# An antibody Fv against a DUF6922 protein from Chloroflexota

The target is a DUF6922 domain-containing protein, or possibly one domain of it: MDTHLPESAYKYFWDINPAELDVAAHPRYVIERLLEYGDFPELRWLFARFSREEIVGALKRSRTLTLRSANFWSQIFDVSHRQVKCLSKRFQQTQNRIWQR

The starting antibody Fv: VH: EVQLQESGPSLVKPSQTLSLTCSVTGDSVTNQYYSWIRKFPGNKLEYMGYITFHGRINYHPSLKSRISITRDTSKNQHYLQLSSVTTEDTATYYCANIHNGYWGEGTLVTVSA VL: DIVLTQSPATLSVTPGDSVSLSCRASQSVLGFLHWYQQKSHESPRLLIKYATRRNSGIPSRFSGSGSGTDFTLSINSVETEDFGMYFCQQIADSTLTFGGGTKLEIK

In silico complex, binder last:
Amino acid sequence: MDTHLPESAYKYFWDINPAELDVAAHPRYVIERLLEYGDFPELRWLFARFSREEIVGALKRSRTLTLRSANFWSQIFDVSHRQVKCLSKRFQQTQNRIWQR
Amino acid sequence: EVQLQESGPSLVKPSQTLSLTCSVTGDSVTNQYYSWIRKFPGNKLEYMGYITFHGRINYHPSLKSRISITRDTSKNQHYLQLSSVTTEDTATYYCANIHNGYWGEGTLVTVSA
Amino acid sequence: DIVLTQSPATLSVTPGDSVSLSCRASQSVLGFLHWYQQKSHESPRLLIKYATRRNSGIPSRFSGSGSGTDFTLSINSVETEDFGMYFCQQIADSTLTFGGGTKLEIK
């Protein structure tokens, strides 16, 4: 299994040195970042590297995905909005007060 | 139910810019990936480009120098511009979302002097 | 570009026959493959999404299988309304591509 990000993904990891990131040690962080920002090449790598269960688990628990990204991926994975933290009524009400989106 | 409708001129002269609008009802253009596709005489389908729900754009490399895809979220529309058209650009043009497979009815555009 | 090769180019059958249509990718697309039907003068209709998931409203006689590079659309007991063109499409790469199509026609 790959332990390093593909180079095409480096641009999405501005907060660290992506060449030094251990993907196996930080799966949720990698999954969340690529679900939010990745394009087809990075998403193809993500889906090859992680199981559906790992990716869906990160989707459900995420507090950092935007509503638009969380809604999109819920449709793709056929996951109920009720199971996705970012799509809960309570979480959305808090985000609306902060961001006005 | 999501519906897509293409609109624009059916006849364009060579060297002009082809401009088409895709109007979306039943969902927001900011919720899905949307693409432009054309079907040539002879039934060959060609992907032209897409716009993501984030608003990021990708173009087919063969068209990159003369294609523009944009959107207007307040009108719930996205647009295709193809510059410097030739008769080889004669095709039926469709807009579609990529992941849910909703396509517009298509609009035939003929490029002719 | 990921090339999708569909075979056969034409398939002539009698209603009631069962058929399989092939789509082969030049490199792995994982499960990111859609199957479309297009009849004359109509827009493409999504039959199978993500290689195996039947789209809403599609009859159960349609099924999809495969992953990676080899994909099959199966039609169990072809009906008269099934005749037309069938395309596969990959959505695994930024340059999306379509197969050349299989024409399903009445024998």
């Amino acid at each position: 299994m790959d332990t390093h990000l593909p180079e095409s993904a480096y641009k999405y990891f501005w907060d660290i040195n992506p060449a030094e990131l251990d993907v196996a040690a930080h799966p949720r962080y990698v999954i969340e970042r690529l679900l939010e920002y990745g394009d087809f090449p990075e998403l193809r790598w993500l889906f090859a590297r992680f199981s559906r269960e790992e990716i869906v688990g990160a989707l459900k628990r995420s507090r950092t995905l935007t509503l638009r990204s969380a809604n999109f991926w819920s449709q793709i994975f056929d996951v109920s909005h009720r199971q996705v933290k970012c799509l809960s009524k309570r979480f959305q009400q808090t985000q609306n007060r902060i961001w006005q989106r | 139910e999501v519906q897509l409708q293409e609109s624009g001129p059916s006849l364009v002269k060579p060297s002009q810019t082809l401009s088409l609008t895709c109007s979306v009802t039943g969902d927001s253009v900011t919720n899905q990936y949307y693409s432009w596709i054309r079907k040539f005489p002879g039934n060959k389908l060609e992907y032209m480009g897409y716009i993501t729900f984030h608003g990021r754009i990708n173009y087919h490399p063969s068209l990159k120098s003369r294609i523009s895809i944009t959107r207007d979220t307040s009108k719930n529309q996205h647009y295709l511009q193809l510059s410097s058209v030739t008769t080889e650009d004669t095709a039926t043009y469709y807009c579609a979302n990529i992941h849910n497979g909703y396509w517009g009815e298509g609009t035939l555009v003929t490029v002719s002097a | 570009d990921i090339v999708l090769t569909q075979s056969p180019a034409t398939l002539s059958v009698t209603p009631g026959d069962s058929v399989s249509l092939s789509c082969r990718a030049s490199q792995s697309v994982l499960g990111f493959l859609h199957w479309y039907q297009q009849k004359s003068h109509e827009s493409p209709r999504l039959l199978i999404k993500y290689a195996t998931r039947r789209n809403s409203g599609i009859p159960s006689r349609f099924s999809g299988s495969g992953s990676g590079t080899d994909f099959t659309l199966s039609i169990n007991s072809v009906e008269t309304e099934d005749f037309g063109m069938y395309f596969c499409q990959q959505i695994a790469d930024s340059t999306l591509t379509f197969g050349g199509g299989t024409k399903l026609e009445i024998k």

The site is largely helical. Target F40, F47, F72 and I76 offer hydrophobic surface, bordered by E36, D39, R44 and R68. HC and LC mark the antibody's heavy and light chains, each numbered sequentially. All structures and binding outcomes here are computational estimates, and none has been measured. Each variant is compared with the working design, the best one so far.

## The heavy-chain loops

Q: What does HC H99F do in CDR-H3?

A: It is predicted to leave binding about the same, so it is set aside. Histidine lies against target F72 and I76. Phenylalanine keeps both and reaches F40 too, but the wider hydrophobic contact brings no clear benefit here.

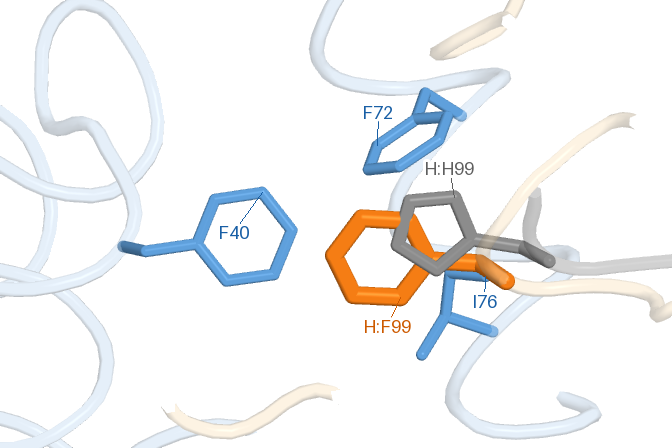
HC H99F with target F40, F72 and I76, showing the old side chain in gray, the new one in orange and target residues in blue. Throughout, dashed lines are the polar contacts of just the one model drawn; the text goes by what most predictions agree on, which may be fewer bonds.

Q: What about HC Y33W, in CDR-H1?

A: This is predicted to strengthen binding, and it enters the working design. Tyrosine rests on target F40 and F72, while tryptophan extends to D39 and L43 as well. The larger ring system probably fills this mostly nonpolar space better, outweighing the loss of HC T30's packing on target R68 and HC R56's on target Y37.

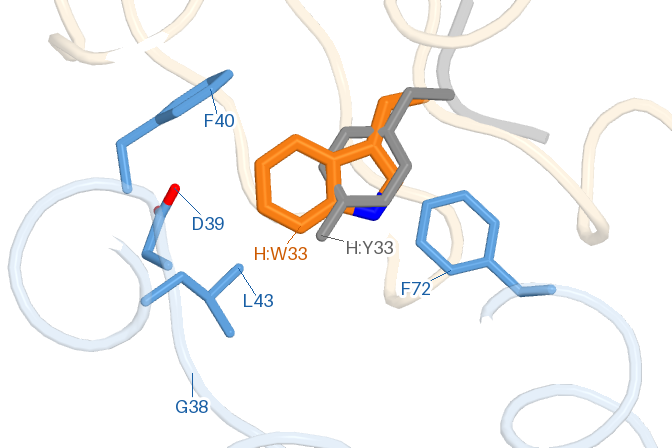
HC Y33W with target G38, D39, F40, L43 and F72.

Q: How does HC F53M fare in CDR-H2?

A: Predicted binding hardly moves, and phenylalanine stays. Both side chains lie against target R68 and F72, and the variant adds a hydrogen bond from HC N31 to that arginine. A flexible hydrophobic chain seems able to stand in for the ring.

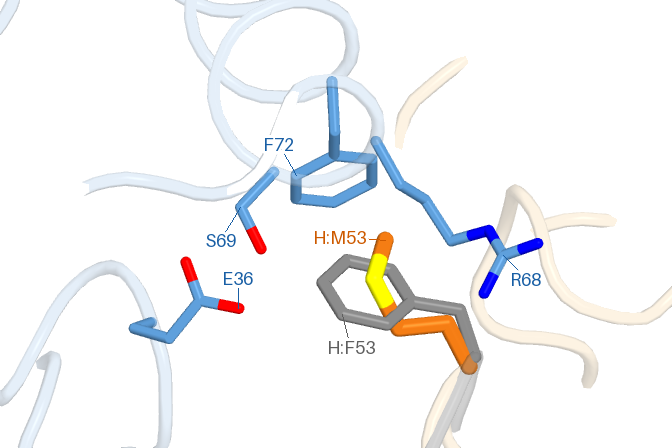
HC F53M with target E36, R68, S69 and F72.

Q: In the same loop, what follows from HC Y50H?

A: The mutation is predicted to weaken binding and is dropped. Tyrosine hydrogen-bonds to target D39 and packs against D39 and F40. Histidine keeps the bond and the F40 contact but no longer packs on D39. HC H54 gains contact with target E36, while HC R56 loses its hydrogen bonds to the backbone of target Y37 and G38. The shorter ring may support this edge less well.

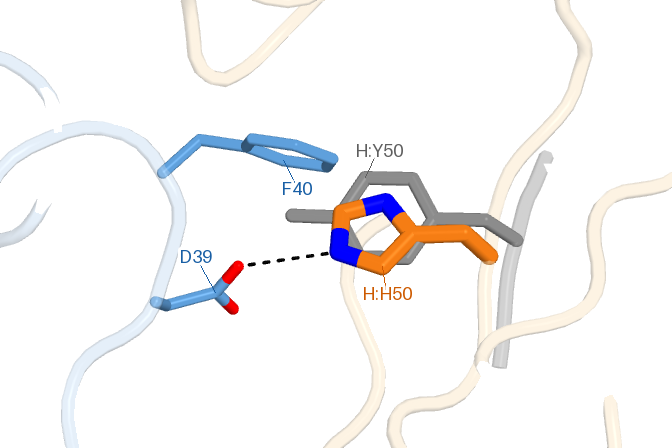
HC Y50H with target D39 and F40.

Q: What happens with HC H54R, also in CDR-H2?

A: No real change in binding is predicted, so histidine remains. Its hydrogen bond to the backbone of target E36 gives way to a salt bridge with that glutamate and packing against E36 and Y37. The cost of desolvating and ordering an arginine may cancel the attraction.

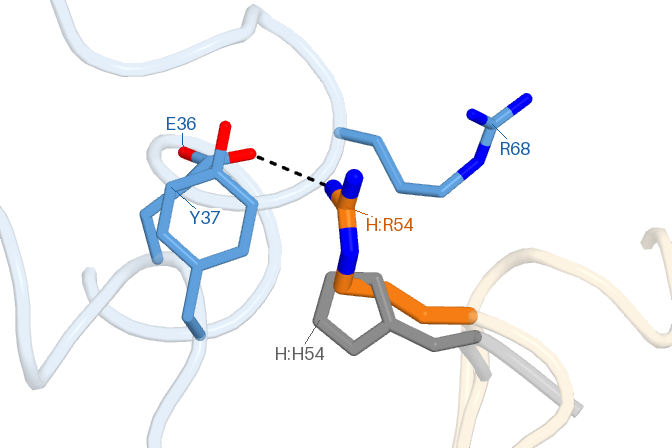
HC H54R with target E36, Y37 and R68.

## The light chain around target R44

Q: What does LC D93N do in CDR-L3?

A: It is predicted to have little effect on binding and is not kept. Aspartate forms a salt bridge with target R44, whereas the neutral asparagine only grazes R44 and F40. The charge pair apparently contributes little overall, perhaps because water competes for both partners.

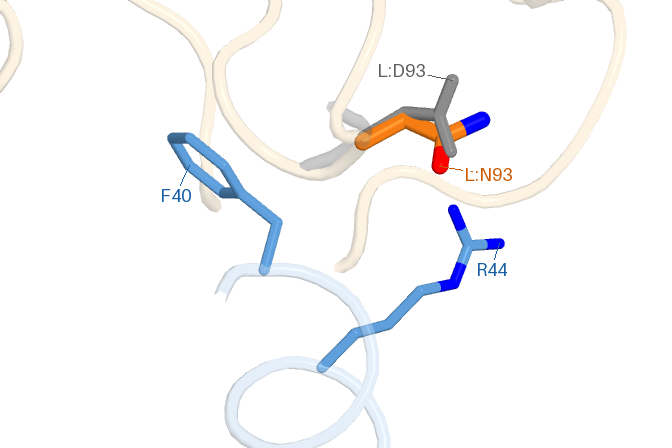
LC D93N with target F40 and R44.

Q: And LC D93T at the same position?

A: Predicted binding is again about level, and aspartate stays. Threonine replaces the salt bridge with packing against target R44. Together, the two variants suggest that a negative charge is optional here.

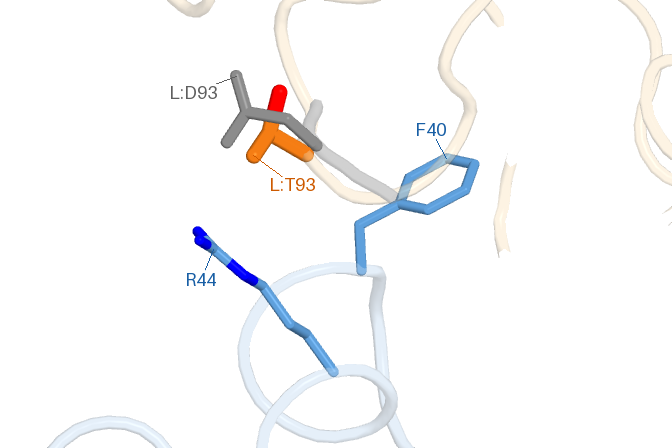
LC D93T with target F40 and R44.

Q: How does LC L30M fare in CDR-L1?

A: Binding is expected to stay much as it was, so leucine is retained. Leucine covers target F47 and A48, and the longer methionine also reaches R44. Either seems to supply enough nonpolar surface for this stretch of helix.

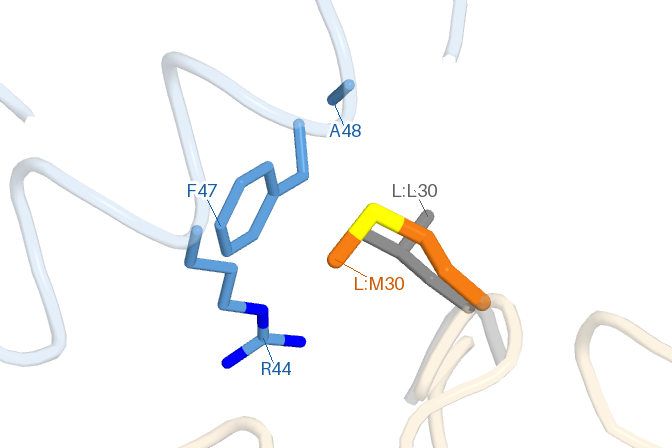
LC L30M with target R44, F47 and A48.

## The loops around target F40 and F47

Q: What does HC H99F do now that the working design carries HC W33?

A: This time it is predicted to strengthen binding, and it is carried forward. As before, phenylalanine adds target F40 to histidine's contacts with F72 and I76. HC W33 also touches F40 and F72, so the two rings may form a tighter hydrophobic cluster together. The contacts alone do not explain the difference, but a mutation's value can depend on its background.

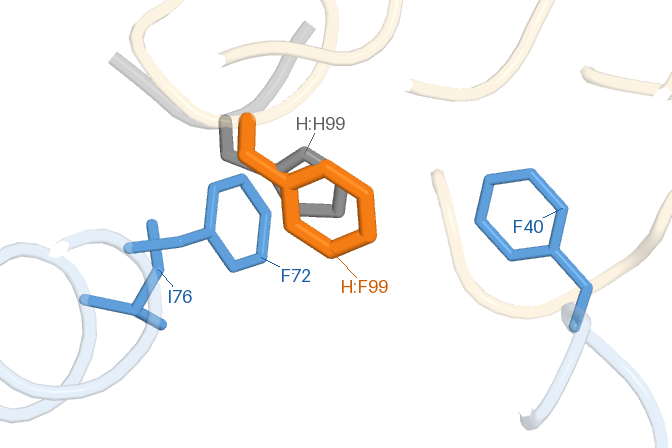
HC H99F with target F40, F72 and I76.

Q: What comes of LC F32Y, in CDR-L1?

A: It is predicted to weaken binding, and phenylalanine stays. Both rings lie against target F47. Elsewhere, LC R53 gains a salt bridge with target D78 but also approaches the like-charged target R52. That repulsion, or a hydroxyl poorly suited to nonpolar surroundings, could be responsible, though the contacts do not settle it.

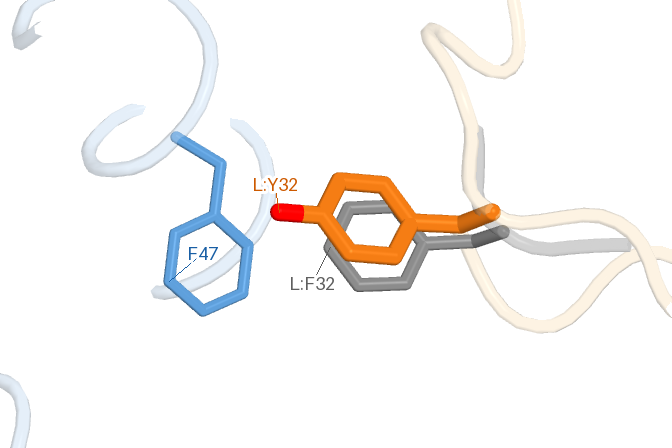
LC F32Y with target F47.

Q: Back in CDR-H2, what does HC Y50P do?

A: It is predicted to weaken binding severely and is discarded. Tyrosine bonds to target D39 and packs against D39 and F40, but with proline the complex cannot be modelled reliably, so there are no new contacts to compare. Proline lacks both the aromatic ring and the hydroxyl, and it may also distort the backbone.

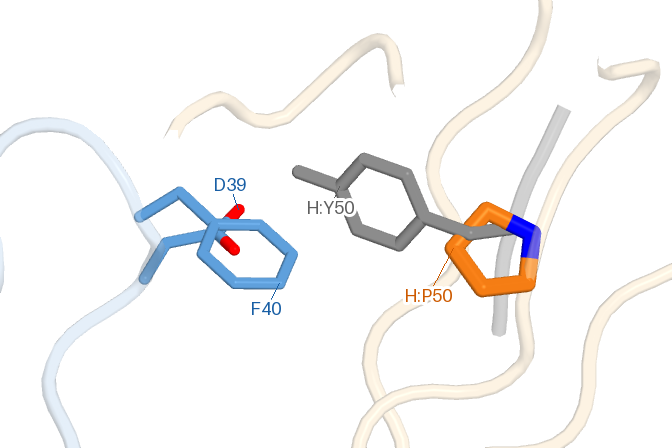
HC Y50P with target D39 and F40.

Q: What about LC F32L, in CDR-L1?

A: Predicted binding is essentially unchanged, and the mutation is left out. Leucine touches target F47 just as phenylalanine does, while HC R56 picks up a salt bridge with target D39. Hydrophobic contact at LC 32 seems sufficient without an aromatic ring.

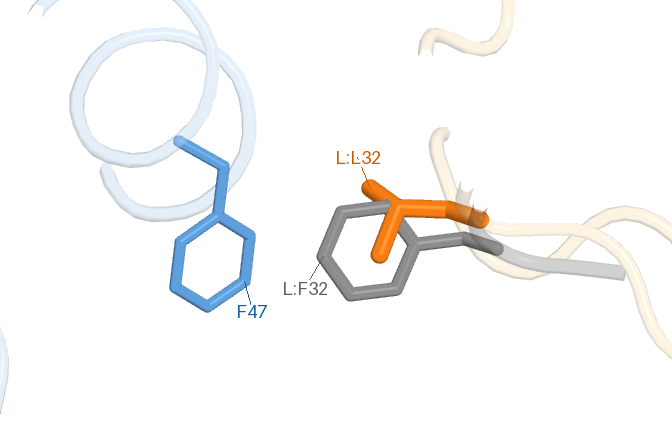
LC F32L with target F47.

## CDR-L3 and the surrounding loops

Q: What is the effect of LC A92I, in CDR-L3?

A: The mutation is predicted to strengthen binding and joins the working design. Alanine only brushes target F40 and R44, whereas isoleucine packs against R44, plausibly along the arginine's nonpolar stem.

Other contacts shift too, and may share in the effect. HC F53 gains a backbone hydrogen bond to target R68, HC H54 meets target Y37, and LC R53 meets target D78. LC S28 loses its backbone hydrogen bond to target R44.

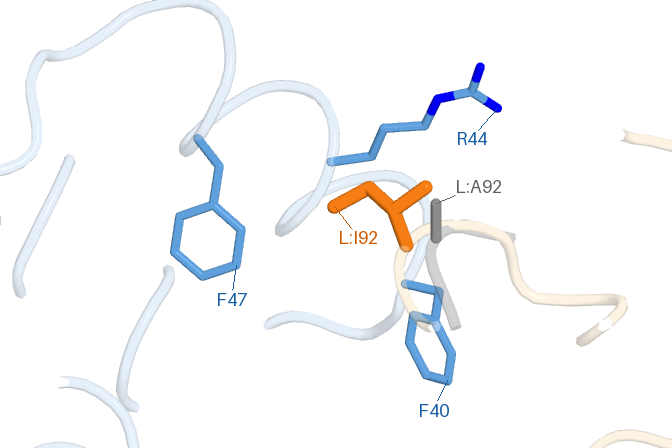
LC A92I with target F40, R44 and F47.

Q: How does HC Y50S fare in CDR-H2?

A: It is predicted to weaken binding sharply, so tyrosine remains. Serine has a hydroxyl but makes no stable contact with the target, giving up tyrosine's hold on D39 and F40. HC W33 also loses target D39, HC H54 loses target Y37, and the backbone bond to target R68 passes from HC F53 to HC T30. LC R53 again nears target R52.

Taken with histidine and proline, this suggests that the position needs tyrosine's combination of reach, ring and hydrogen bond.

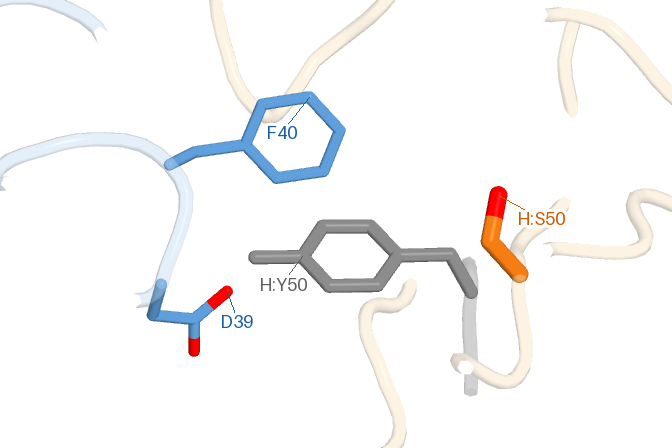
HC Y50S with target D39 and F40.

Q: What happens with LC F32W, in CDR-L1?

A: Binding is predicted to hold about steady, and the mutation is not adopted. Tryptophan keeps phenylalanine's contact with target F47 and extends to I76 and F77. LC I92 also reaches target F47, while HC F53 loses its backbone bond to target R68. Since both leucine and tryptophan are tolerated, size is unlikely to explain tyrosine's result here.

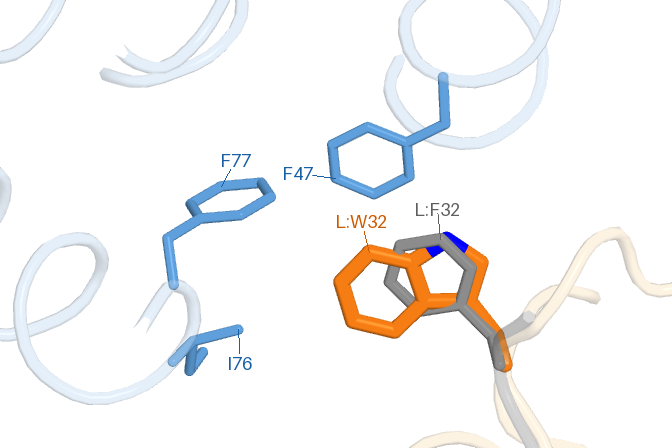
LC F32W with target F47, I76 and F77.

Q: What does LC I92Y do in CDR-L3?

A: This one is predicted to weaken binding, and isoleucine stays. Both residues pack against target R44. With tyrosine, however, LC Q27 loses its hydrogen bond to that arginine, LC L30 leaves target A48, and HC F53 loses its backbone bond to target R68. New hydrogen bonds from HC H54 to target R68 and HC N100 to target Q75 evidently do not compensate. The bulky ring may push neighbouring CDR-L1 out of place.

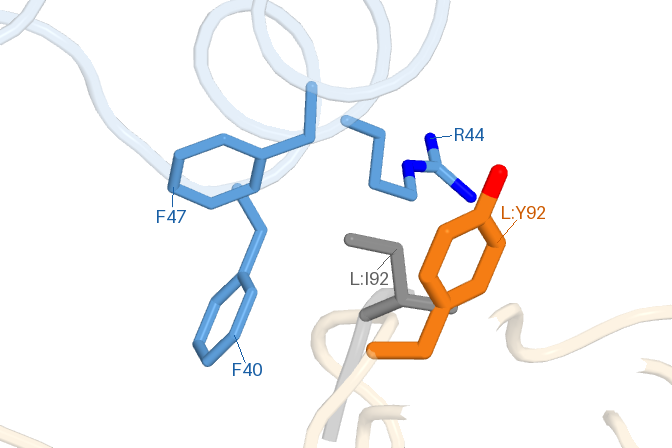
LC I92Y with target F40, R44 and F47.

Q: How about HC F99W, in CDR-H3?

A: Little difference in binding is predicted, so phenylalanine is kept. Tryptophan retains target F40, F72 and I76 and adds L43, F47 and W73. Touching more residues need not mean fitting better, and the cost of accommodating the larger ring may offset the added surface.

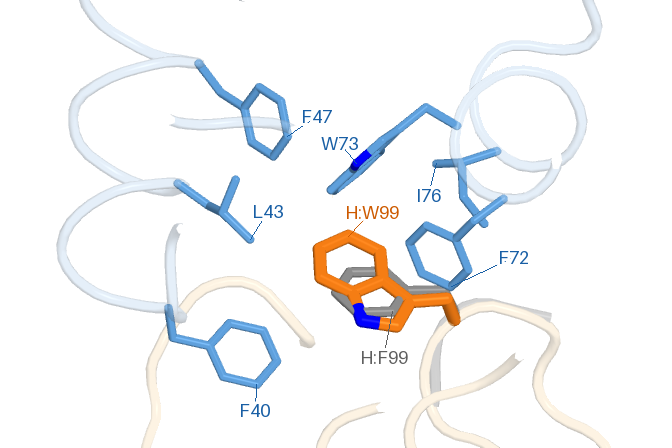
HC F99W with target F40, L43, F47, F72, W73 and I76.

Q: What follows from LC S28K, in CDR-L1?

A: It is predicted to be roughly neutral for binding and is set aside. Serine and lysine both merely skim target R44, and far away HC T30 gains a backbone hydrogen bond to target R68. The side chain at LC 28 probably faces solvent, where its charge matters little.

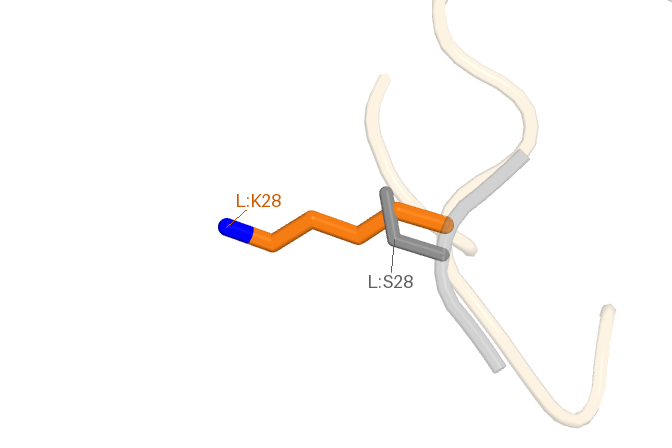
Close-up of LC S28K, with no target residue near enough to be drawn.

## The whole interface

The best design overall carries HC Y33W, HC H99F and LC A92I. It is predicted to bind far more strongly than the starting Fv, and its interface is modelled with confidence.

Its sequences are: VH: EVQLQESGPSLVKPSQTLSLTCSVTGDSVTNQWYSWIRKFPGNKLEYMGYITFHGRINYHPSLKSRISITRDTSKNQHYLQLSSVTTEDTATYYCANIFNGYWGEGTLVTVSA VL: DIVLTQSPATLSVTPGDSVSLSCRASQSVLGFLHWYQQKSHESPRLLIKYATRRNSGIPSRFSGSGSGTDFTLSINSVETEDFGMYFCQQIIDSTLTFGGGTKLEIK

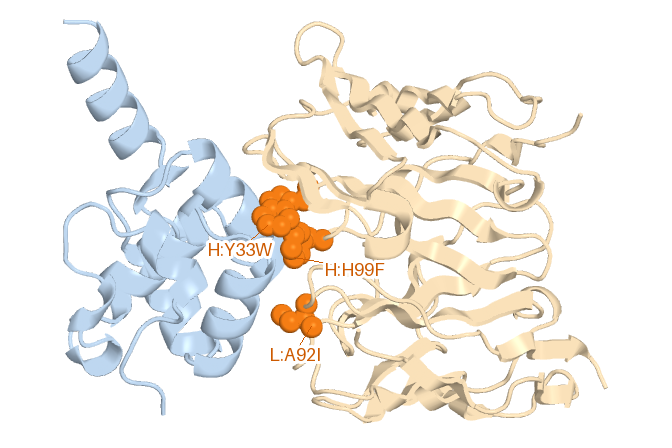
The final complex, with the target in pale blue, the binder in pale orange and side chains that differ from the start as orange spheres.

## What this target wants

The predictions favor an aromatic core over target F40, L43, F72 and I76, built from tryptophan at HC 33 together with phenylalanine at HC 99. Beside it, they favor tyrosine at HC 50, bonding to target D39 and resting on F40. HC H54 and R56 secure that edge through hydrogen bonds to the target backbone from E36 to G38.

On the light chain, the preference is for a medium-sized, branched hydrophobic residue at LC 92, with isoleucine against target R44. Hydrophobic side chains at LC 30 and 32 cover target F47, and one at HC 53 covers target R68 and F72, all with some freedom of shape.

The predictions argue against shortening HC Y50 and against tyrosine at LC 32 or 92. They show little return from changing the charge at HC 54, LC 28 or LC 93, or from enlarging HC F99 or LC F32 simply to touch more of the target.